Editing a nanobody against a sorting domain protein

The target is a secretion system C-terminal sorting domain-containing protein from the Bacteroidota/Chlorobiota group.

Target sequence: MTAEIAMEEAYRLRAYPNPVQQRATVELAVKERQEGQGRLYDVLGRRVATLHSGPLPAQELRRLRLDASATGLVSGTYFLRVTGEDFVATEQMTVVR

Starting nanobody, numbered sequentially along the chain: QVQLQESGGGLVQAGGSLRLSCAASGSISFINHAGWYRQAPGKQRELLASIFFDGSANYADSVKDRFTISRDNAKNTVYLQINSLKPEDTAVYYCNSEVLLRGGRLGDYWGQGTQVTVSS

Modelled complex:
């Protein structure tokens, strides 16, 4: 799901709800079209999910889903990181199960 | 193509130290994330430490006081300093890296492993 937006910042990244029980929405947008990867890591840095891999169109707000059960997440702290061509963004997430 | 080259392993007396290195080569922009793992015979591979591009480091409780992960972004190299070594640290140590390629995609790579043997 996407929507066009006007933005001055290079990127936007949000995840909600936080804490998450079953599902979270991850909002992602970039100012300039670029390749990007969105991945979730546990507190030790193990990669536990990939939410996005591929192009990110300019100034389109993308809403991605994170399902804790389908991903196999247990209660704990996780880091959502998005890597673009010139930036890395991080959002801390707490899973309560 | 991207290659990870591990080095710095060997035989060391208990109480000693080693510095492991993991150098990434190829058409890369930067190392996005890296981790050091180890696997002893008959045991599962375990994550010891990880480090992100911004320098944020995380450690397993079992090694937190003795191991330090670091990185040199100019050399595309990640290090693991392993101090106060014990015989139970004997294992093959592996580097795993997420590397941003010059085409803008992340690739995931493992090194071949380097043996660390700690004598009592």
């Amino acid at each position: 799901m996407t929507a066009e937006i006007a933005m001055e910042e290079a990127y936007r990244l949000r995840a909600y709800p936080n804490p998450v029980q079953q599902r979270a929405t991850v909002e992602l947008a970039v100012k300039e079209r670029q390749e990007g990867q969105g991945r979730l890591y546990d507190v030790l840095g193990r990669r536990v999910a990939t939410l996005h891999s591929g192009p990110l169109p300019a100034q389109e707000l993308r809403r991605l889903r994170l399902d804790a059960s389908a991903t196999g997440l247990v209660s704990g702290t996780y880091f959502l990181r998005v890597t673009g061509e010139d930036f890395v963004a991080t959002e801390q997430m707490t899973v309560v199960r | 193509q991207v290659q990870l080259q591990e080095s710095g392993g060997g035989l060391v007396q208990a109480g000693g130290s080693l510095r492991l290195s993991c150098a990434a080569s190829g058409s890369i922009s930067f190392i996005n994330h890296a981790g050091w793992y180890r696997q002893a015979p008959g045991k599962q591979r375990e994550l010891l430490a990880s480090i992100f591009f911004d320098g944020s480091a995380n450690y397993a409780d079992s090694v937190k006081d003795r191991f330090t992960i670091s990185r040199d972004n100019a050399k595309n190299t990640v290090y693991l300093q392993i101090n106060s070594l014990k015989p139970e640290d004997t294992a093959v140590y592996y580097c795993n890296s997420e590397v941003l390629l010059r085409g803008g995609r992340l690739g995931d790579y493992w090194g071949q492993g380097t043996q660390v043997t700690v004598s009592s």

Nothing here is measured: every structure and every effect on binding is a computed prediction.

Would you expect H33L to loosen the nanobody's hold on the target? No, the predicted hold is about the same, so the starting design remains the incumbent, the best so far. In the CDR1 loop, the binder's H33 rests against target Y41 and G45 and hydrogen-bonds to the G45 backbone. Leucine keeps only the Y41 contact, and binder E98 loses its salt bridge to target R47. The contacts do not explain why these losses cost so little.

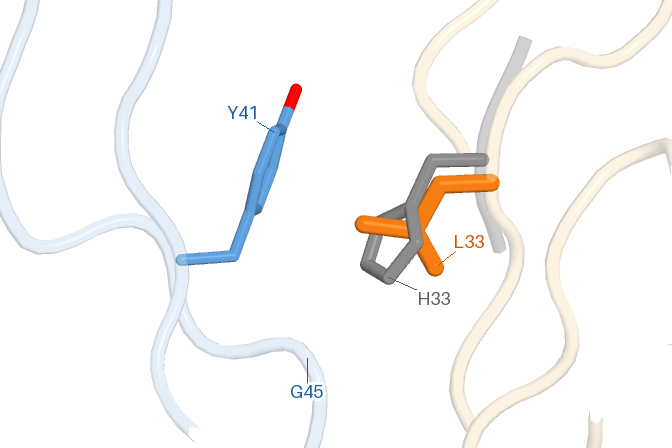
H33L beside target Y41 and G45, with the old side chain gray, the new one orange and target residues blue. Here and below, any dashes link polar atoms that lie close in one sampled model; the text follows the consensus of the predictions, so the two can differ.

Is the N32T variant a poorer binder than the incumbent? Yes, it is predicted to be far poorer. The binder's N32, in CDR1, lies against target T83 and hydrogen-bonds to it, whereas the variant cannot be placed reliably on the target. Threonine can also form hydrogen bonds, but its shorter, branched shape may not suit this spot.

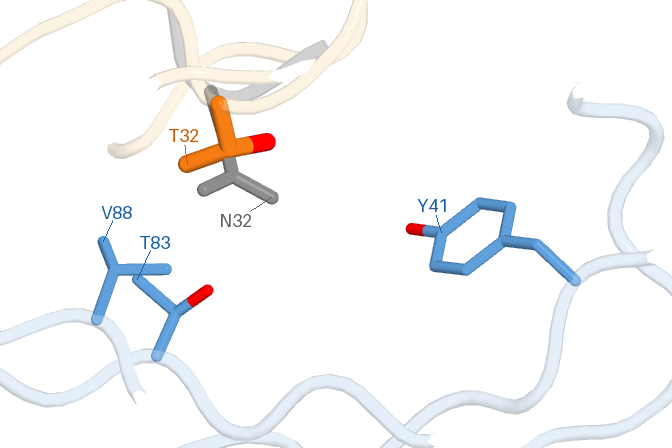
N32T with target Y41, T83 and V88.

What's the verdict on D54Y/G104N? Unfavorable, with far weaker predicted binding. The binder's D54, in CDR2, forms a salt bridge with target R81, while G104, in CDR3, just grazes target E35 and E85. No dependable bound structure emerges for the variant. Removing the charge opposite R81 is a plausible cause, though this round cannot separate the two edits.

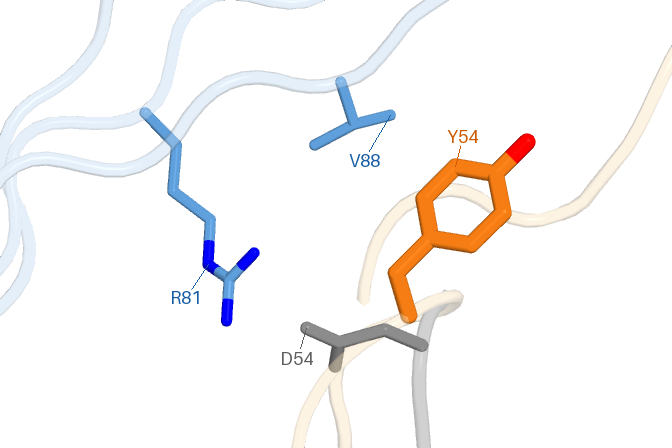
D54Y, laid onto the earlier design's pose, with target R81 and V88.

Does F30R/D54E give the target a stronger partner than the incumbent? Yes, a stronger one by prediction, and both edits are carried forward. In CDR1, F30 leans on target T83; arginine instead hydrogen-bonds to the backbone of target G84 and E85, a loop whose carbonyls suit such a donor. E54 keeps the salt bridge to target R81 with a longer side chain. The pair comes out ahead even though binder N32 loses its hydrogen bond to T83 and binder E98 its bridge to target R47.

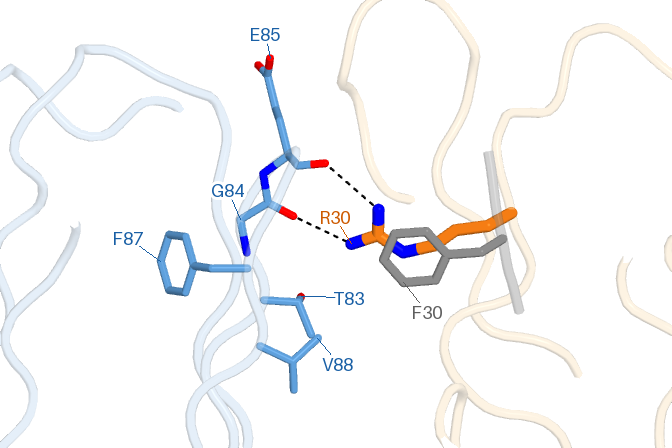
F30R with target T83, G84, E85, F87 and V88.

Can H33R/N58L be regarded as beneficial for engaging the target? Yes, modelled binding improves, and this variant becomes the incumbent. Like histidine, R33 meets target Y41 and bonds to the G45 backbone. L58, in CDR2, touches target L44 as asparagine does, but is a more natural neighbor for that hydrophobic side chain. Elsewhere, binder N32 regains its bond to target T83 and binder F52 reaches G45. The gain may reflect a better overall fit, with neither edit isolated.

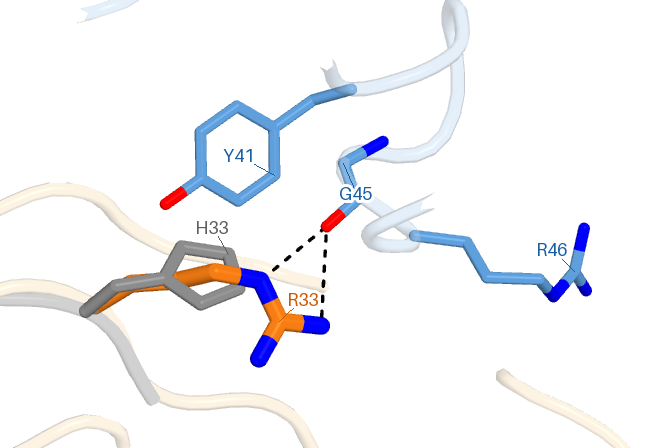
H33R with target Y41, G45 and R46.

Would you expect L100Y/L106P, both in CDR3, to loosen the hold? Yes, the computed hold loosens. L100 only skims target G84 and E85, while tyrosine presses against both and against target E35, whose backbone it hydrogen-bonds. But L106 spans target Q37, R39 and T83, and proline retains only Q37. Binder N32 also loses its bond to T83, though binder E98 recovers its bridge to target R47. The losses along the target's strands may outweigh the new contacts.

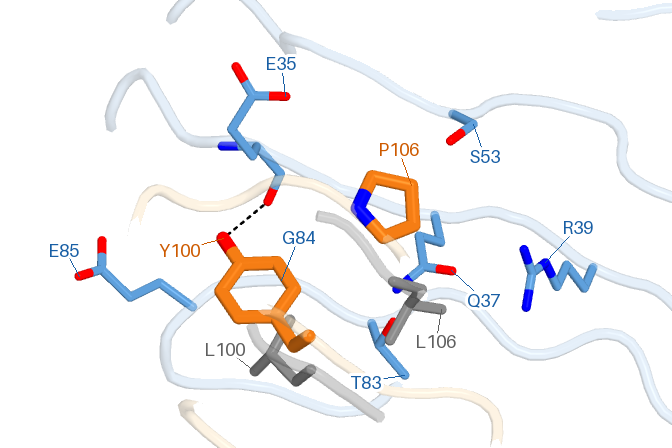
L100Y/L106P with target E35, Q37, R39, T83, G84 and E85.

Is the R33V/E98D variant a poorer binder than the incumbent? Yes, far poorer in the prediction, with no trustworthy placement on the target. In the incumbent, R33 lies against target Y41 and bonds to the G45 backbone, while E98, in CDR3, hydrogen-bonds to Y41 and pairs with target R39. Both replacements are shorter, so aspartate may keep the charge yet fall short of its partners. Either edit could be responsible.

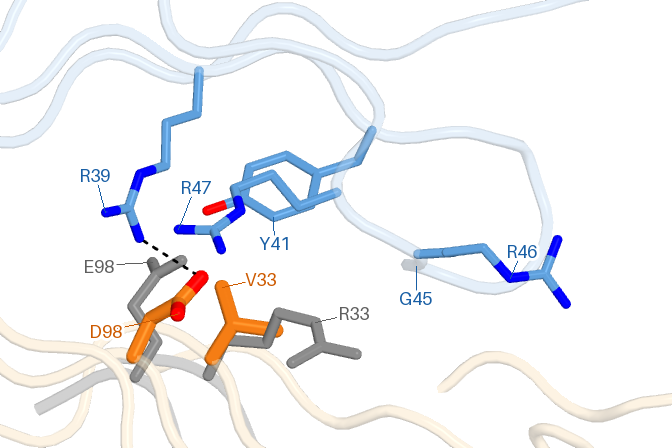
R33V/E98D with target R39, Y41, G45, R46 and R47.

What's the verdict on R33W/G103R? Strongly unfavorable for predicted binding. Tryptophan replaces the arginine that meets target Y41 and G45, and arginine replaces a CDR3 glycine that brushes target E35. The variant's position is too uncertain to read contacts from. A bulky ring may crowd position 33, or the loop may need glycine's flexibility at 103.

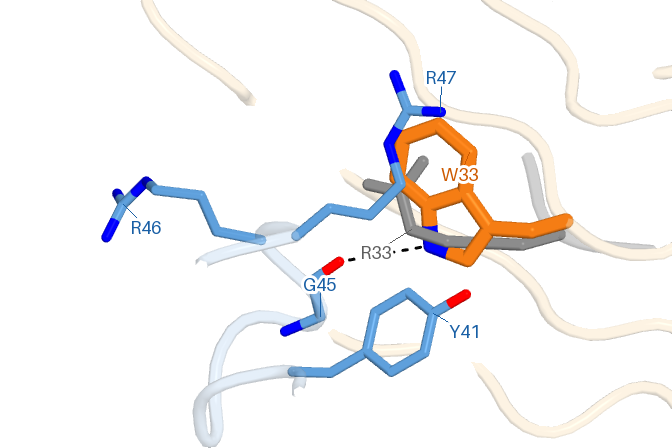
R33W with target Y41, G45, R46 and R47.

Could N32D give the target a stronger partner than the incumbent? Yes, it is computed to be stronger, and the edit is kept. Aspartate preserves asparagine's hydrogen bond to target T83 and adds a salt bridge to target R81, while binder E98 regains its bridge to target R47. Unlike the threonine tried earlier, aspartate has nearly the shape of asparagine, so it probably delivers a useful charge without upsetting the fit.

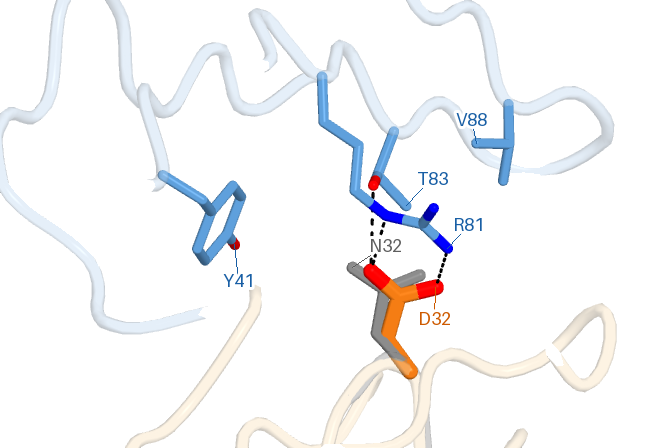
N32D with target Y41, R81, T83 and V88.

Can L101D/R105Y be regarded as beneficial? No, it is detrimental to predicted binding. Neither leucine nor aspartate at CDR3 position 101 keeps steady contact with the target. R105 lightly touches target E35 and Q37, and tyrosine gives up even that, although the backbone of binder L106 gains a hydrogen bond to target R39. These contacts explain little; a change in the loop's charge or shape may be involved.

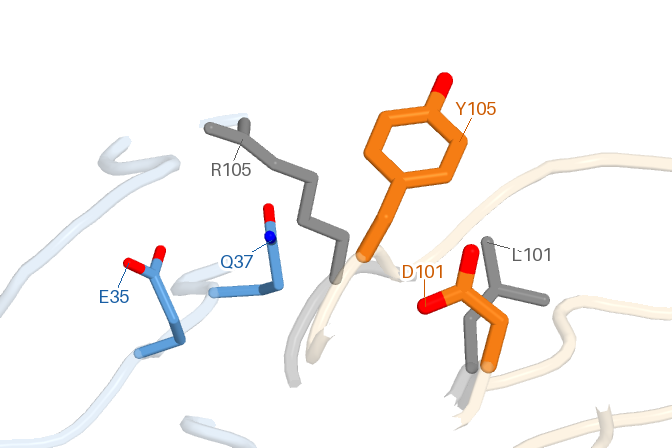
L101D/R105Y with target E35 and Q37.

Would you expect D32G to loosen the binder's hold? Yes, the modelled hold loosens greatly. D32 ties the binder to target R81 and T83, whereas glycine makes no lasting contact. Binder F52 also slips off target G45, and a hydrogen bond gained from binder R30 to the target G84 backbone does not compensate. Together with N32T and N32D, this suggests that position 32 needs a polar side chain of a particular shape.

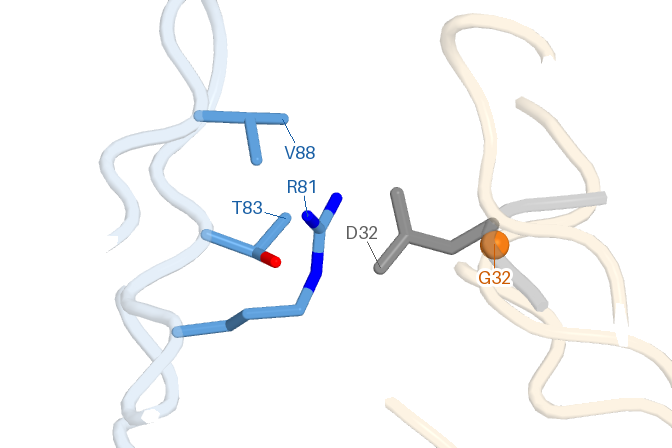
D32G with target R81, T83 and V88.

Is the G104H variant a poorer binder than the incumbent? No, it is predicted to be about equivalent, and the incumbent stays. Glycine hardly reaches target E35, Q37 and E85, while histidine settles against E35 and E85. The binder's L106 backbone gains a bond to target R39, but binder R30 comes close to the like charge of target R81. The changes may cancel, or each may matter little.

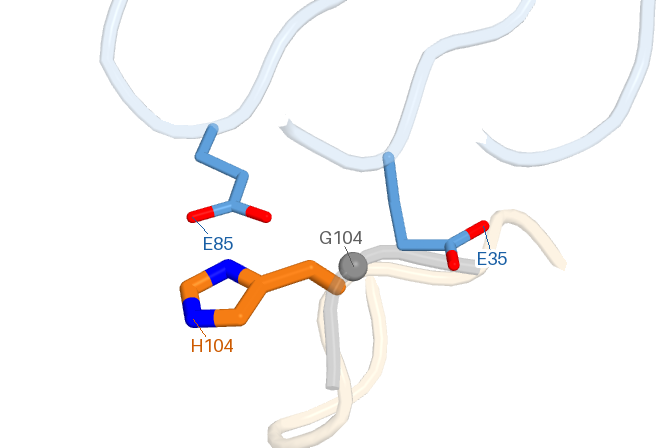
G104H with target E35 and E85.

What's the verdict on F52M? Unfavorable, with much weaker computed binding. The ring of F52, in CDR2, sits against target Y41, G45 and R81, and methionine still reaches Y41 and R81. Yet binder D32 loses its links to target R81 and T83, and binder L106 leaves target R39. Gains by binder R30 and L100 at the target's G84–E85 loop do not make up for this. The rigid ring probably helps hold its neighbors in position.

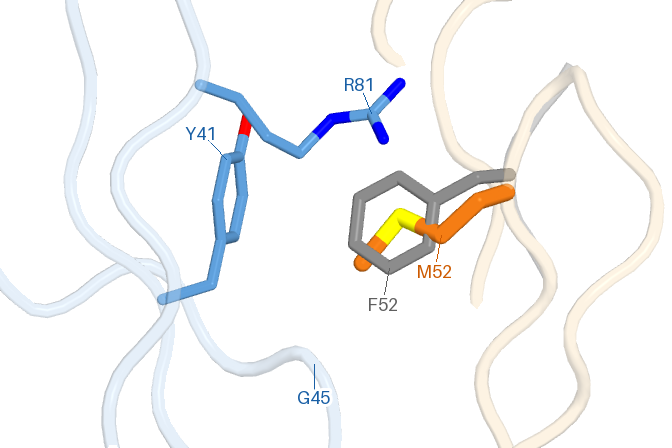
F52M with target Y41, G45 and R81.

Does S56I give the target a stronger partner? Yes, predicted binding is stronger, and the edit joins the incumbent. Serine at this CDR2 position has no steady contact, and isoleucine only grazes target T90. Further off, binder R30 gains hydrogen bonds to the backbone of target G84, E85 and F87. So faint a direct contact hardly explains the gain, which may come from a small shift in how the binder sits.

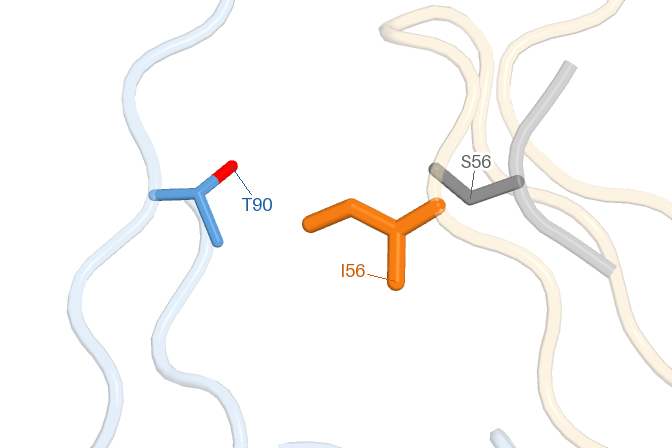
S56I with target T90.

Can E54D/L58N, which restores two starting residues, be regarded as beneficial? No, it is highly detrimental to modelled binding. D54 keeps the salt bridge to target R81 but lacks glutamate's contact with target V88 and hydrogen bond to T90. N58 still meets target V43 and L44 but lacks leucine's contact with F79. Binder D32 also loses its bonds to R81, and binder R30 its bond to target F87. Reach at 54, hydrophobicity at 58, or both appear to matter.

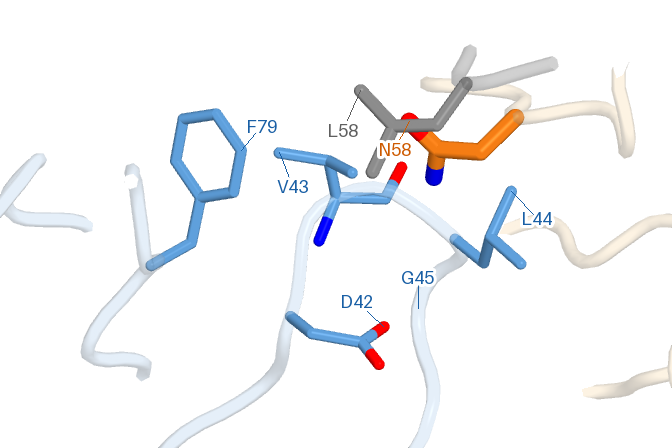
L58N with target D42, V43, L44, G45 and F79.

Would you expect G104I to loosen the hold? No, the predicted hold is essentially unchanged, and glycine stays. Isoleucine turns a glancing contact with target E35 into a firmer one. Nearby, binder G103 bonds through its backbone to target Q37, and binder R105 moves against the like-charged target R39. Binder L106, S50 and R30 lose contacts with target Q37, G45 and G84, respectively. As with histidine, filling this position brings no net benefit.

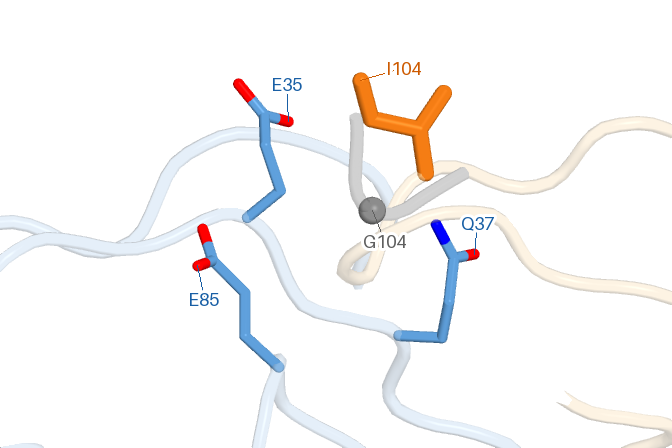
G104I with target E35, Q37 and E85.

Is the S50R/L106R variant a poorer binder than the incumbent? Yes, it is computed to be far poorer, and finds no convincing bound position. In the incumbent, the small S50 of CDR2 hydrogen-bonds to the target L44 backbone and nestles against G45, while L106 covers target Q37, R39 and T83. Arginine may be too large at 50, or be repelled by R39 at 106.

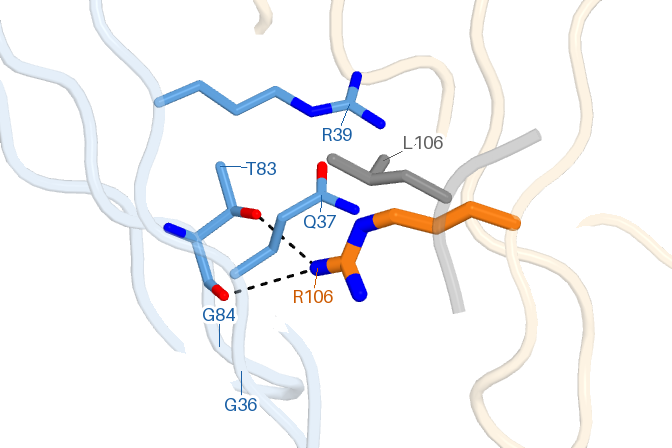
L106R with target G36, Q37, R39, T83 and G84.

What's the verdict on S50E? Unfavorable, with far weaker predicted binding. Glutamate touches target L44 and G45 but loses serine's hydrogen bond to the L44 backbone. Binder L58 loses target V43, and binder R33 ends up near the like charge of target R47. This spot seems to suit a small hydroxyl, which can donate a hydrogen bond where a charged carboxylate cannot.

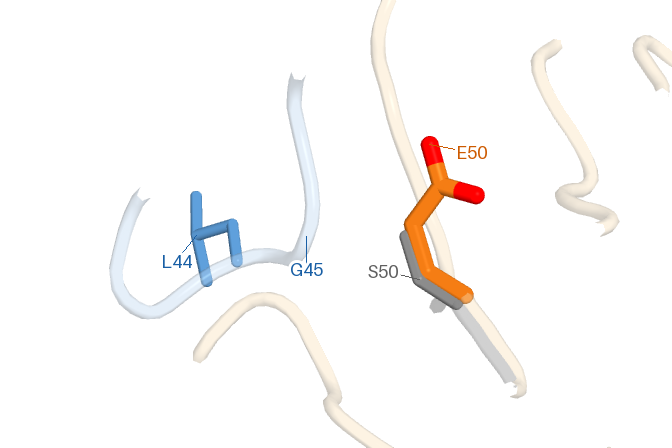
S50E with target L44 and G45.

The best design overall carries F30R/N32D/H33R/D54E/S56I/N58L. It is predicted to bind far better than the starting nanobody, and its interface is modelled with confidence.

Final sequence: QVQLQESGGGLVQAGGSLRLSCAASGSISRIDRAGWYRQAPGKQRELLASIFFEGIALYADSVKDRFTISRDNAKNTVYLQINSLKPEDTAVYYCNSEVLLRGGRLGDYWGQGTQVTVSS

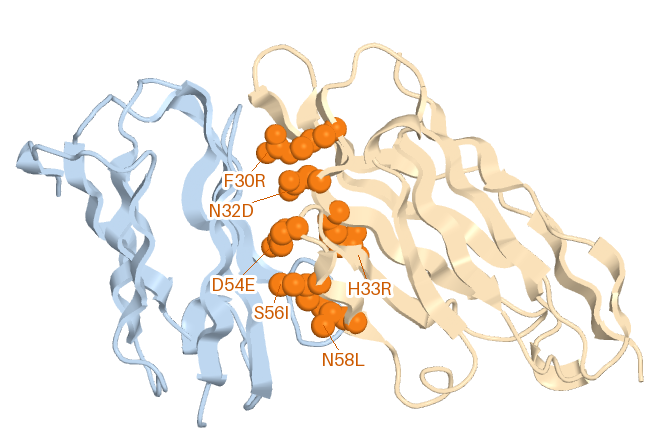
The final complex, with the target pale blue, the binder pale orange and side chains that differ from the start as orange spheres.

The predictions favor a binder that meets this target's arginines with acids: D32 and E54 opposite target R81, E98 opposite target R39 and R47, and D108 opposite R47. The evidence is cleanest for aspartate at 32, which also bonds to target T83. Glutamate's reach looks useful at 54 and 98, though both are only tested alongside other edits.

They also favor an aromatic ring at binder position 52 against target Y41 and R81, with hydrophobic support from L58 at target V43, L44 and F79 and from L106 across target Q37, R39 and T83. The unedited framework L47 covers target L44 and R46, and isoleucine at 56 helps, perhaps indirectly. The target's loop backbones take hydrogen bonds from the binder: from R30 at G84, E85 and F87, from a small S50 at L44, and from R33 at G45, although H33L suggests that this last bond is dispensable.

The predictions argue against threonine or glycine at binder position 32, methionine at 52 and long charged side chains at 50. Less certainly, since the edits come in pairs, they discourage valine or tryptophan at 33 and proline or arginine at 106. Extra contact near target E35 brings no predicted gain in these rounds, so the priority is to preserve the fit around target Y41, R81 and T83.